Engineer: The target is the 16S rRNA methyltransferase RsmD: MLRIIAGKYRGRKIATGKHLTARPTMGVVREAIFNILSSRKPIYNLNVLDLFCGSGSFSFEALSRGAKHAFMVDSDYYNLQLPKKTAEDLDITNNITLVCCSADRLPRPISKCDIVFIDPPYNSGLVDSTLDGLALSGWLNDDALIILEIKKDEDFKYNKNFNVVLERTYGIAKIIVFVQQCD

The starting design is a 71-residue minibinder: SKYKVVMIIDYANSRVVFSAFNADGDQIFEEPYPMDNNKPSFKAKIEGDILTVISPEGKEYKYKLSEYKKQ

Backbone model:
């Protein structure tokens, strides 16, 4: 069972699939990410892009803490029924947009985003193409923070478009924060 | 198919939007549909260069993607 940790929807349930296997670090990682954000980039009134959104836990946490809008991307249409249900339960459907596509092929940007969450299946091999697509997508404001969760021993290719500004391990998970490479 | 289609559910504007991409990855098509009664259950398929969008009521809309250019 997933619950929102803080903000105006603290303690509210996030809809999950029947086959969700809770990882021991899920709540720890989500709280850690938002602690990182609070020290680096205030969330209030910002746009969020949530790639591989699944149940949308990062998006709903951001919205609870004052984000303006979440663009929630998942390639599985049935996964997107979960954030739809949570948004209906919270009466915030107008603060989300659901995008059914591959994370490496986003449509033309609906709006530029300030915070990007990237949470692919562990060891999926999708990180490299996702970062390449994101860099060219037009979705990023200049000062956007990009937050990647991978398994702690997972490899991915250096990407010249992004600079790592933070890397932390939490149990089996590793959090990597990027900014865009300046010209 | 050398084309790809993306579906966007835009609750704030009560619409579903389909975008399509050519083999080079360029977006060549965008068509919004009103989401009557908040029903986003549109479907899409591509057969050759024909995109078919299917409404929740089963109505079909067909587009020949080869006639569209990079946007």
């Amino acid at each position: 069972m997933l619950r929102i940790i803080a903000g105006k929807y603290r303690g509210r349930k996030i809809a999950t699939g029947k086959h969700l296997t809770a990882r021991p670090t899920m709540g720890v990682v989500r709280e850690a990410i938002f602690n990182i954000l609070s020290s680096r980039k205030p969330i209030y009134n910002l746009n969020v892009l949530d790639l591989f959104c699944g149940s949308g836990s990062f998006s709903f946490e951001a919205l609870s803490r004052g984000a303006k809008h979440a663009f929630m991307v998942d390639s599985d249409y049935y996964n997107l029924q979960l954030p739809k249900k949570t948004a209906e339960d919270l009466d915030i459907t107008n603060n989300i947009t659901l995008v059914c596509c591959s994370a490496d092929r986003l449509p033309r940007p609906i709006s530029k985003c300030d915070i990007v969450f990237i949470d692919p299946p562990y060891n999926s091999g999708l990180v490299d193409s996702t970062l390449d697509g994101l860099a060219l997508s037009g979705w990023l404001n200049d000062d956007a923070l990009i937050i990647l969760e991978i398994k702690k021993d997972e490899d991915f290719k250096y990407n010249k478009n992004f600079n790592v500004v933070l890397e932390r391990t939490y149990g089996i998970a590793k959090i990597i924060v990027f900014v865009q490479q300046c010209d | 198919s050398k084309y790809k289609v993306v579906m966007i559910i835009d609750y704030a504007n009560s619409r579903v939007v389909f975008s399509a991409f050519n083999a080079d990855g360029d977006q060549i098509f965008e068509e919004p549909y009103p989401m009557d009664n908040n029903k986003p259950s549109f479907k899409a398929k591509i057969e050759g260069d024909i995109l078919t969008v299917i409404s929740p009521e089963g109505k079909e809309y067909k587009y020949k993607l080869s006639e569209y250019k990079k946007q």

How does it sit?

Analyst: All structures and outcomes here are computed predictions, and real binding may differ. The binder's first strand pairs with a target strand, with backbone hydrogen bonds from M7 to target C100 and from I9 to target L98. Binder V6, I8 and F21 gather around target P107, while Y11, in a loop, rests against target K84, T93, I96 and L98. Binder Q27 and Q71 hydrogen-bond to target R108, and K4 lies near target R105.

Engineer: What happens with M7W and D10Q in the binder's first strand?

Analyst: Predicted binding is much weaker. M7 lies against target Y77, while D10 only grazes target T97. The variant cannot be placed reliably, so there are no new contacts to show which change is responsible.

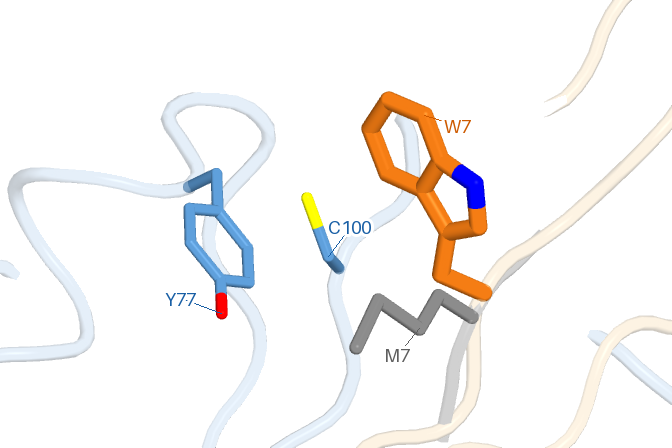
M7W near target Y77 and C100, with the old side chain gray, the new one orange and target residues blue. Throughout, dashed lines are the polar contacts of just the one model drawn; the text goes by what most predictions agree on, which may be fewer bonds.

Engineer: And K4S with S41D?

Analyst: The pair is predicted to strengthen binding and becomes the incumbent, the design that further changes build on. Serine removes a first-strand positive charge beside target R105. Binder loop residue 41 goes from brushing target Y77 to forming a salt bridge with target K84. Both changes plausibly suit this positively charged surface, though their effects cannot be separated.

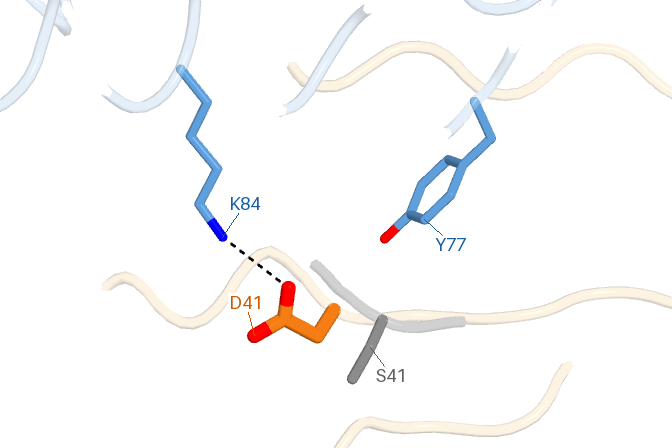
S41D with target Y77 and K84.

Engineer: What about adding A12I and P32W?

Analyst: That is a large predicted loss. Loop residue A12 skims target H69 and N94, and isoleucine settles against H69. Binder position 32, in the third strand, has no lasting target contact either way. Q27 also loses its hydrogen bond to the backbone of target R108, but the contacts do not clearly identify a cause.

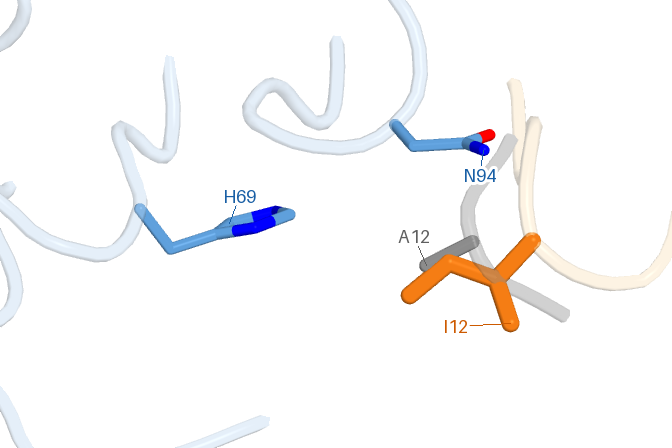
A12I beside target H69 and N94.

Engineer: How do M7A and Q71R fare?

Analyst: They are predicted to weaken binding greatly, and no dependable pose emerges. Alanine removes most of the side chain that meets target Y77. Arginine puts a positive charge at the binder's end, which lightly touches target R108 in the incumbent. Either could contribute.

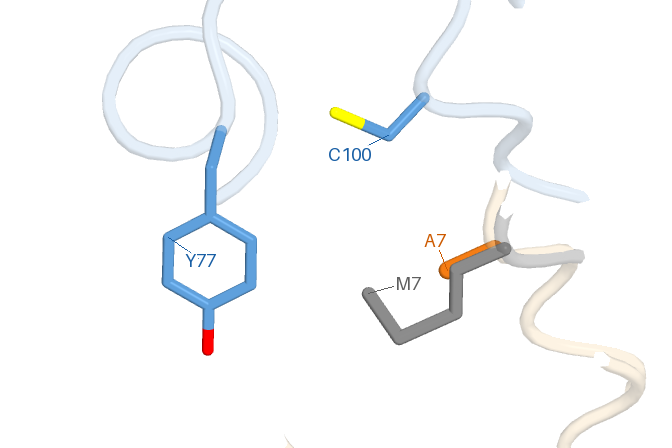
M7A with target Y77 and C100.

Engineer: What does I8H do alone?

Analyst: It is computed to be highly unfavorable. I8 extends from the first strand onto target V99, P107 and I110, whereas the variant finds no convincing placement. A polar ring probably suits that hydrophobic patch poorly.

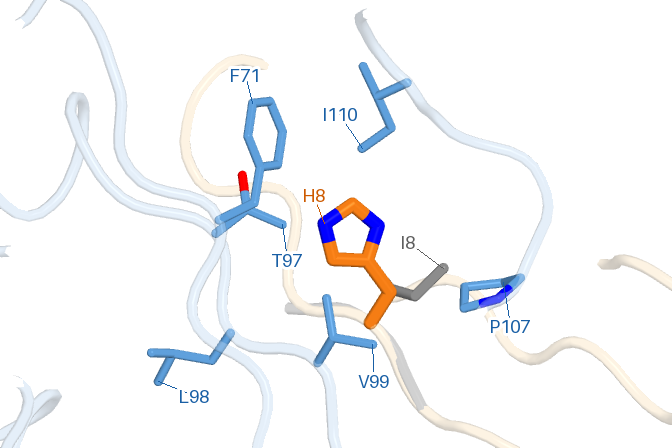
I8H laid onto the earlier design's pose, near target V99, P107 and I110.

Engineer: And Y11T?

Analyst: Predicted binding is far weaker, with the pose left uncertain. In the incumbent, the tyrosine spans target T93, I96 and L98. Threonine is short and branches close to the backbone, so it likely cannot cover that surface.

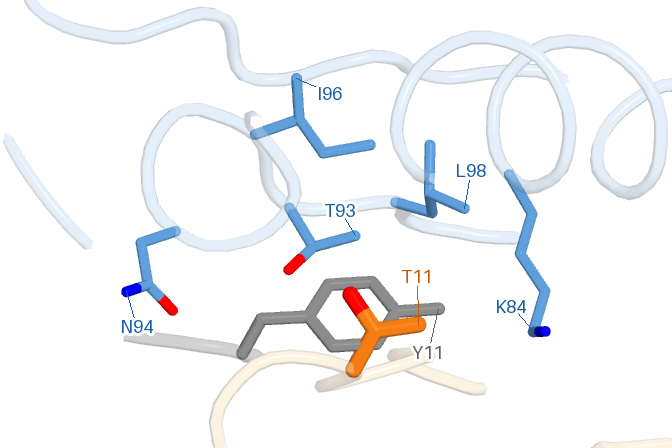
Y11T near target T93, I96 and L98.

Engineer: What comes of I9Y with D10R?

Analyst: These first-strand changes are predicted to be harmful. Tyrosine keeps both the backbone hydrogen bond and the packing with target L98, while arginine merely grazes target T97 and I110. Binder F21 loses contact with target R105, and D41 gains a hydrogen bond to target Y77. These mixed shifts offer no clear explanation.

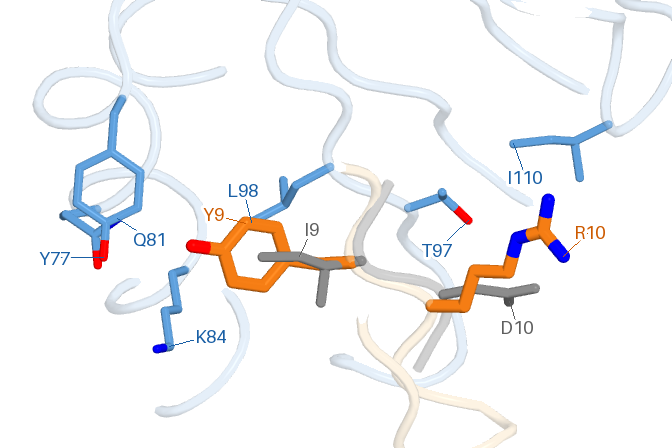
I9Y and D10R with target residues including T97, L98 and I110.

Engineer: Suppose I8W comes with Y11S?

Analyst: The result is a large predicted loss, and the binder sits differently. Its position 8 leaves target V99, P107 and I110 for Y77 and L98. S11 abandons the tyrosine's site, pairing its backbone with target C100 and touching C101. Added bulk at 8, lost reach at 11, or both may disfavor the original strand alignment.

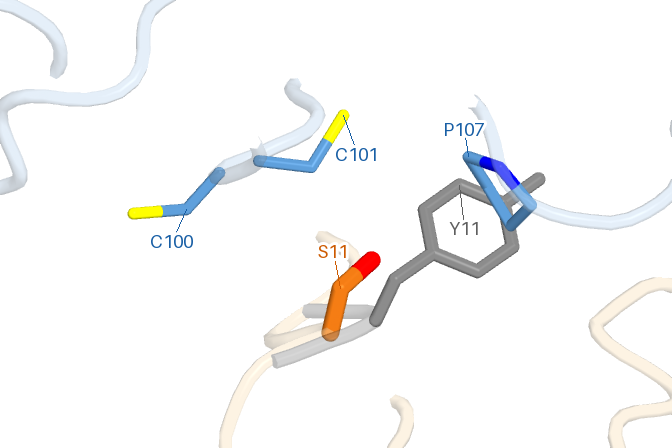
Y11S with the old binder laid onto the new pose, near target C100, C101 and P107.

Engineer: What about A12F by itself?

Analyst: It is predicted to weaken binding sharply. Where alanine brushes target H69 and N94, phenylalanine brushes only N94, and binder S4 gains a hydrogen bond to target R105. That hardly explains the outcome, but together with the A12I variant it suggests this loop position tolerates bulk poorly.

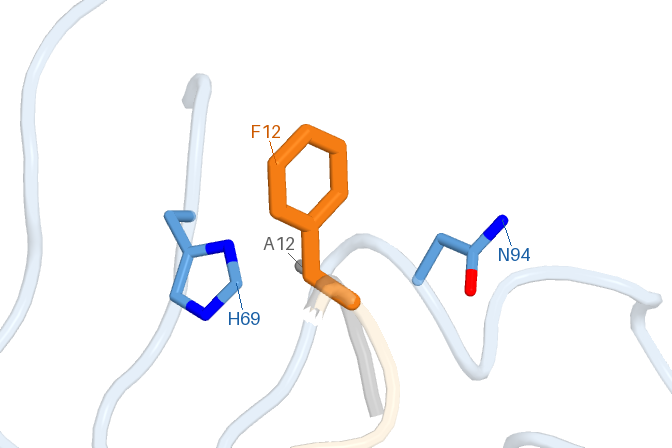
A12F beside target H69 and N94.

Engineer: How does I8V with Y11L compare?

Analyst: The pair is predicted to be harmless but no improvement, so the incumbent stays. Valine keeps target V99 and loses P107 and I110. Leucine retains target T93 and I96, trading L98 for K84. New contacts may compensate: binder A12 meets target N94, P40 meets target K84, and D41 hydrogen-bonds to target Y77.

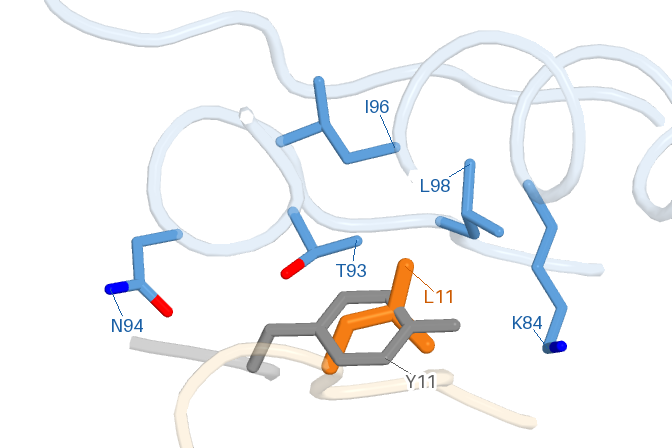
Y11L among target K84, T93, I96 and L98.

Engineer: And V6M with D41K?

Analyst: Together they are computed to be very unfavorable, leaving no trustworthy pose. First-strand V6 sits against target C101 and P107, where methionine may be too long. Lysine replaces the salt-bridge partner of target K84 with a like charge. Crowding and repulsion are both plausible.

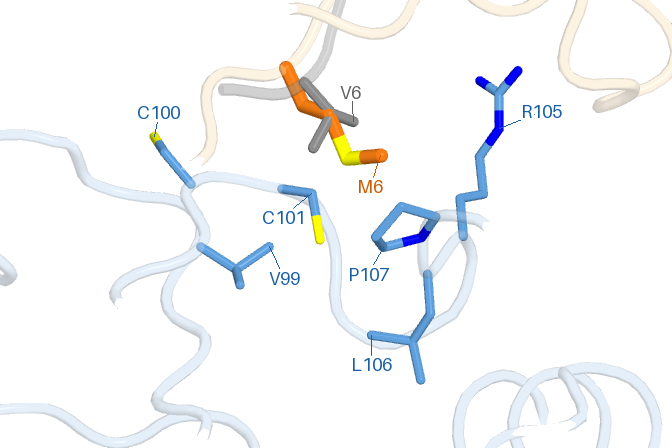
V6M near target C101, R105 and P107.

Engineer: What does V6A do?

Analyst: It brings a large predicted gain and is carried forward in the new incumbent. Alanine gives up target C101 but stays against P107. Meanwhile, binder S4 gains a hydrogen bond to target R105, and F21 reaches target L106. The smaller side chain may let its neighbors settle more closely against this target loop.

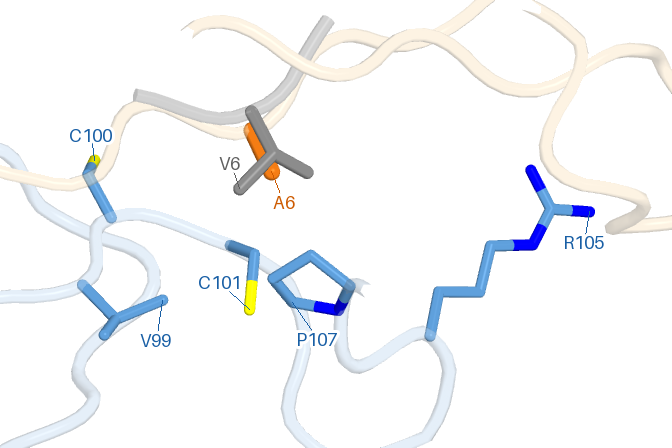
V6A near target C101, R105 and P107.

Engineer: From there, what about I8V with Y11V?

Analyst: Predicted binding is much weaker. V8 keeps target V99 but loses P107, and V11 keeps target T93 but loses I96 and L98. Binder Q71 also lets go of target R108. Since I8V is tolerated alongside Y11L, short reach at 11 is the likelier cause, although those variants also differ at position 6.

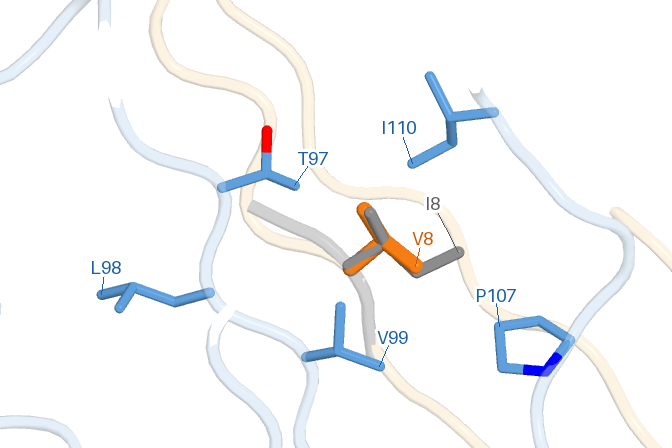
I8V with target V99, P107 and I110.

Engineer: And I8F alone?

Analyst: It is predicted to be harmful. The ring retains target V99 and P107 and adds I110 and W139. However, binder E30 loses its salt bridge with target R108, and Q71 trades packing against that arginine for a backbone hydrogen bond. Accommodating the ring may disturb nearby interactions by more than the extra contact repays.

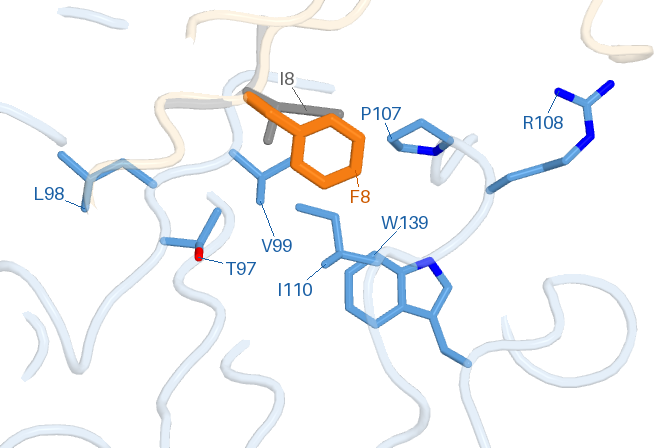
I8F among target V99, P107, R108, I110 and W139.

Engineer: How do M7Y and D41A turn out?

Analyst: They give a predicted loss. Tyrosine preserves the contact with target Y77 and the backbone bond to target C100, and now also leans on that cysteine. Alanine forfeits the salt bridge with target K84 and only skims Y77. The missing charge pair may outweigh the added packing, but neither change is isolated.

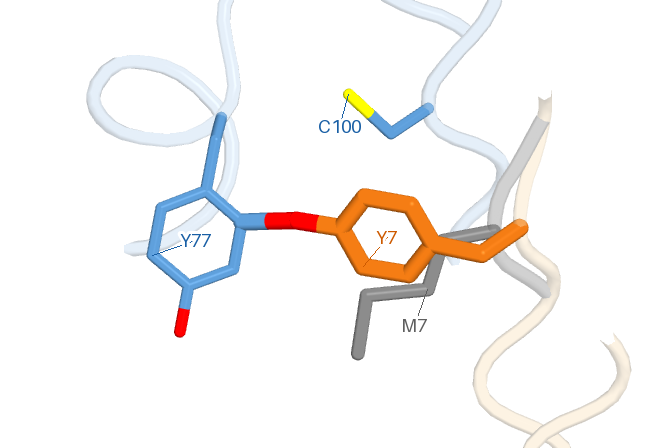
M7Y with target Y77 and C100.

Engineer: What about F21D with Q27F?

Analyst: That combination is computed to be strongly unfavorable. In the second strand, F21 covers target R105, L106 and P107, while aspartate offers just a salt bridge to R105. Loop residue Q27 rests on target R108 and bonds to its backbone, whereas phenylalanine makes no persistent contact. Binder E30 and Q71 lose their hold on R108 too. The new charge pair apparently cannot replace all this.

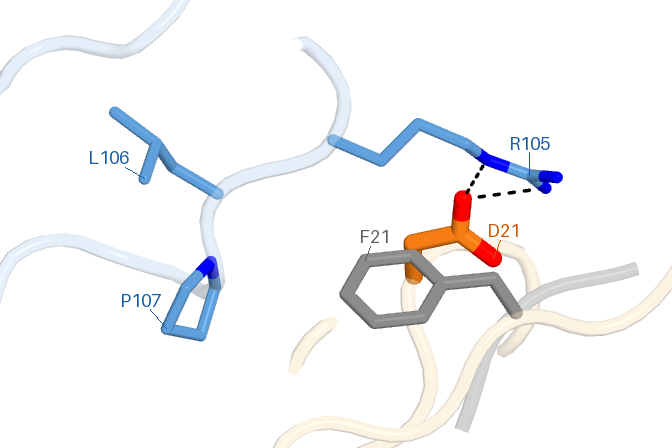
F21D beside target R105, L106 and P107.

Engineer: Which design is best overall?

Analyst: The incumbent carrying K4S, V6A and S41D has much stronger predicted binding than the start, and its interface is modelled with confidence. Its sequence is: SKYSVAMIIDYANSRVVFSAFNADGDQIFEEPYPMDNNKPDFKAKIEGDILTVISPEGKEYKYKLSEYKKQ

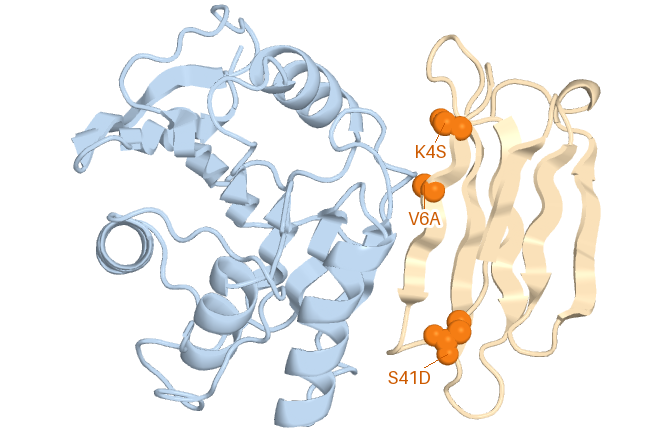
The final complex, with the target pale blue, the binder pale orange and the side chains changed by K4S, V6A and S41D as orange spheres.

Engineer: So what does this target want from a binder?

Analyst: The predictions favor a strand whose positions 7 and 9 pair with the backbone of target C100 and L98, with methionine and isoleucine supplying the packing. Nearby, fit appears to matter more than size. They favor a small alanine at binder position 6, an aliphatic side chain at 8 against target V99 and P107, and tyrosine or leucine at 11 to reach target T93 and I96. Binder F21 covers the target loop from R105 to P107.

Around that core, they favor polar or acidic partners for the target's positive charges: binder S4 for R105, D41 for K84, and Q27, E30 and Q71 for R108. Single changes argue against rings at binder position 8, a short side chain at 11 and bulk at 12. Less certainly, paired changes argue against positive charge at 4 or 41, and against giving up the packing of F21 and the hydrogen bond of Q27.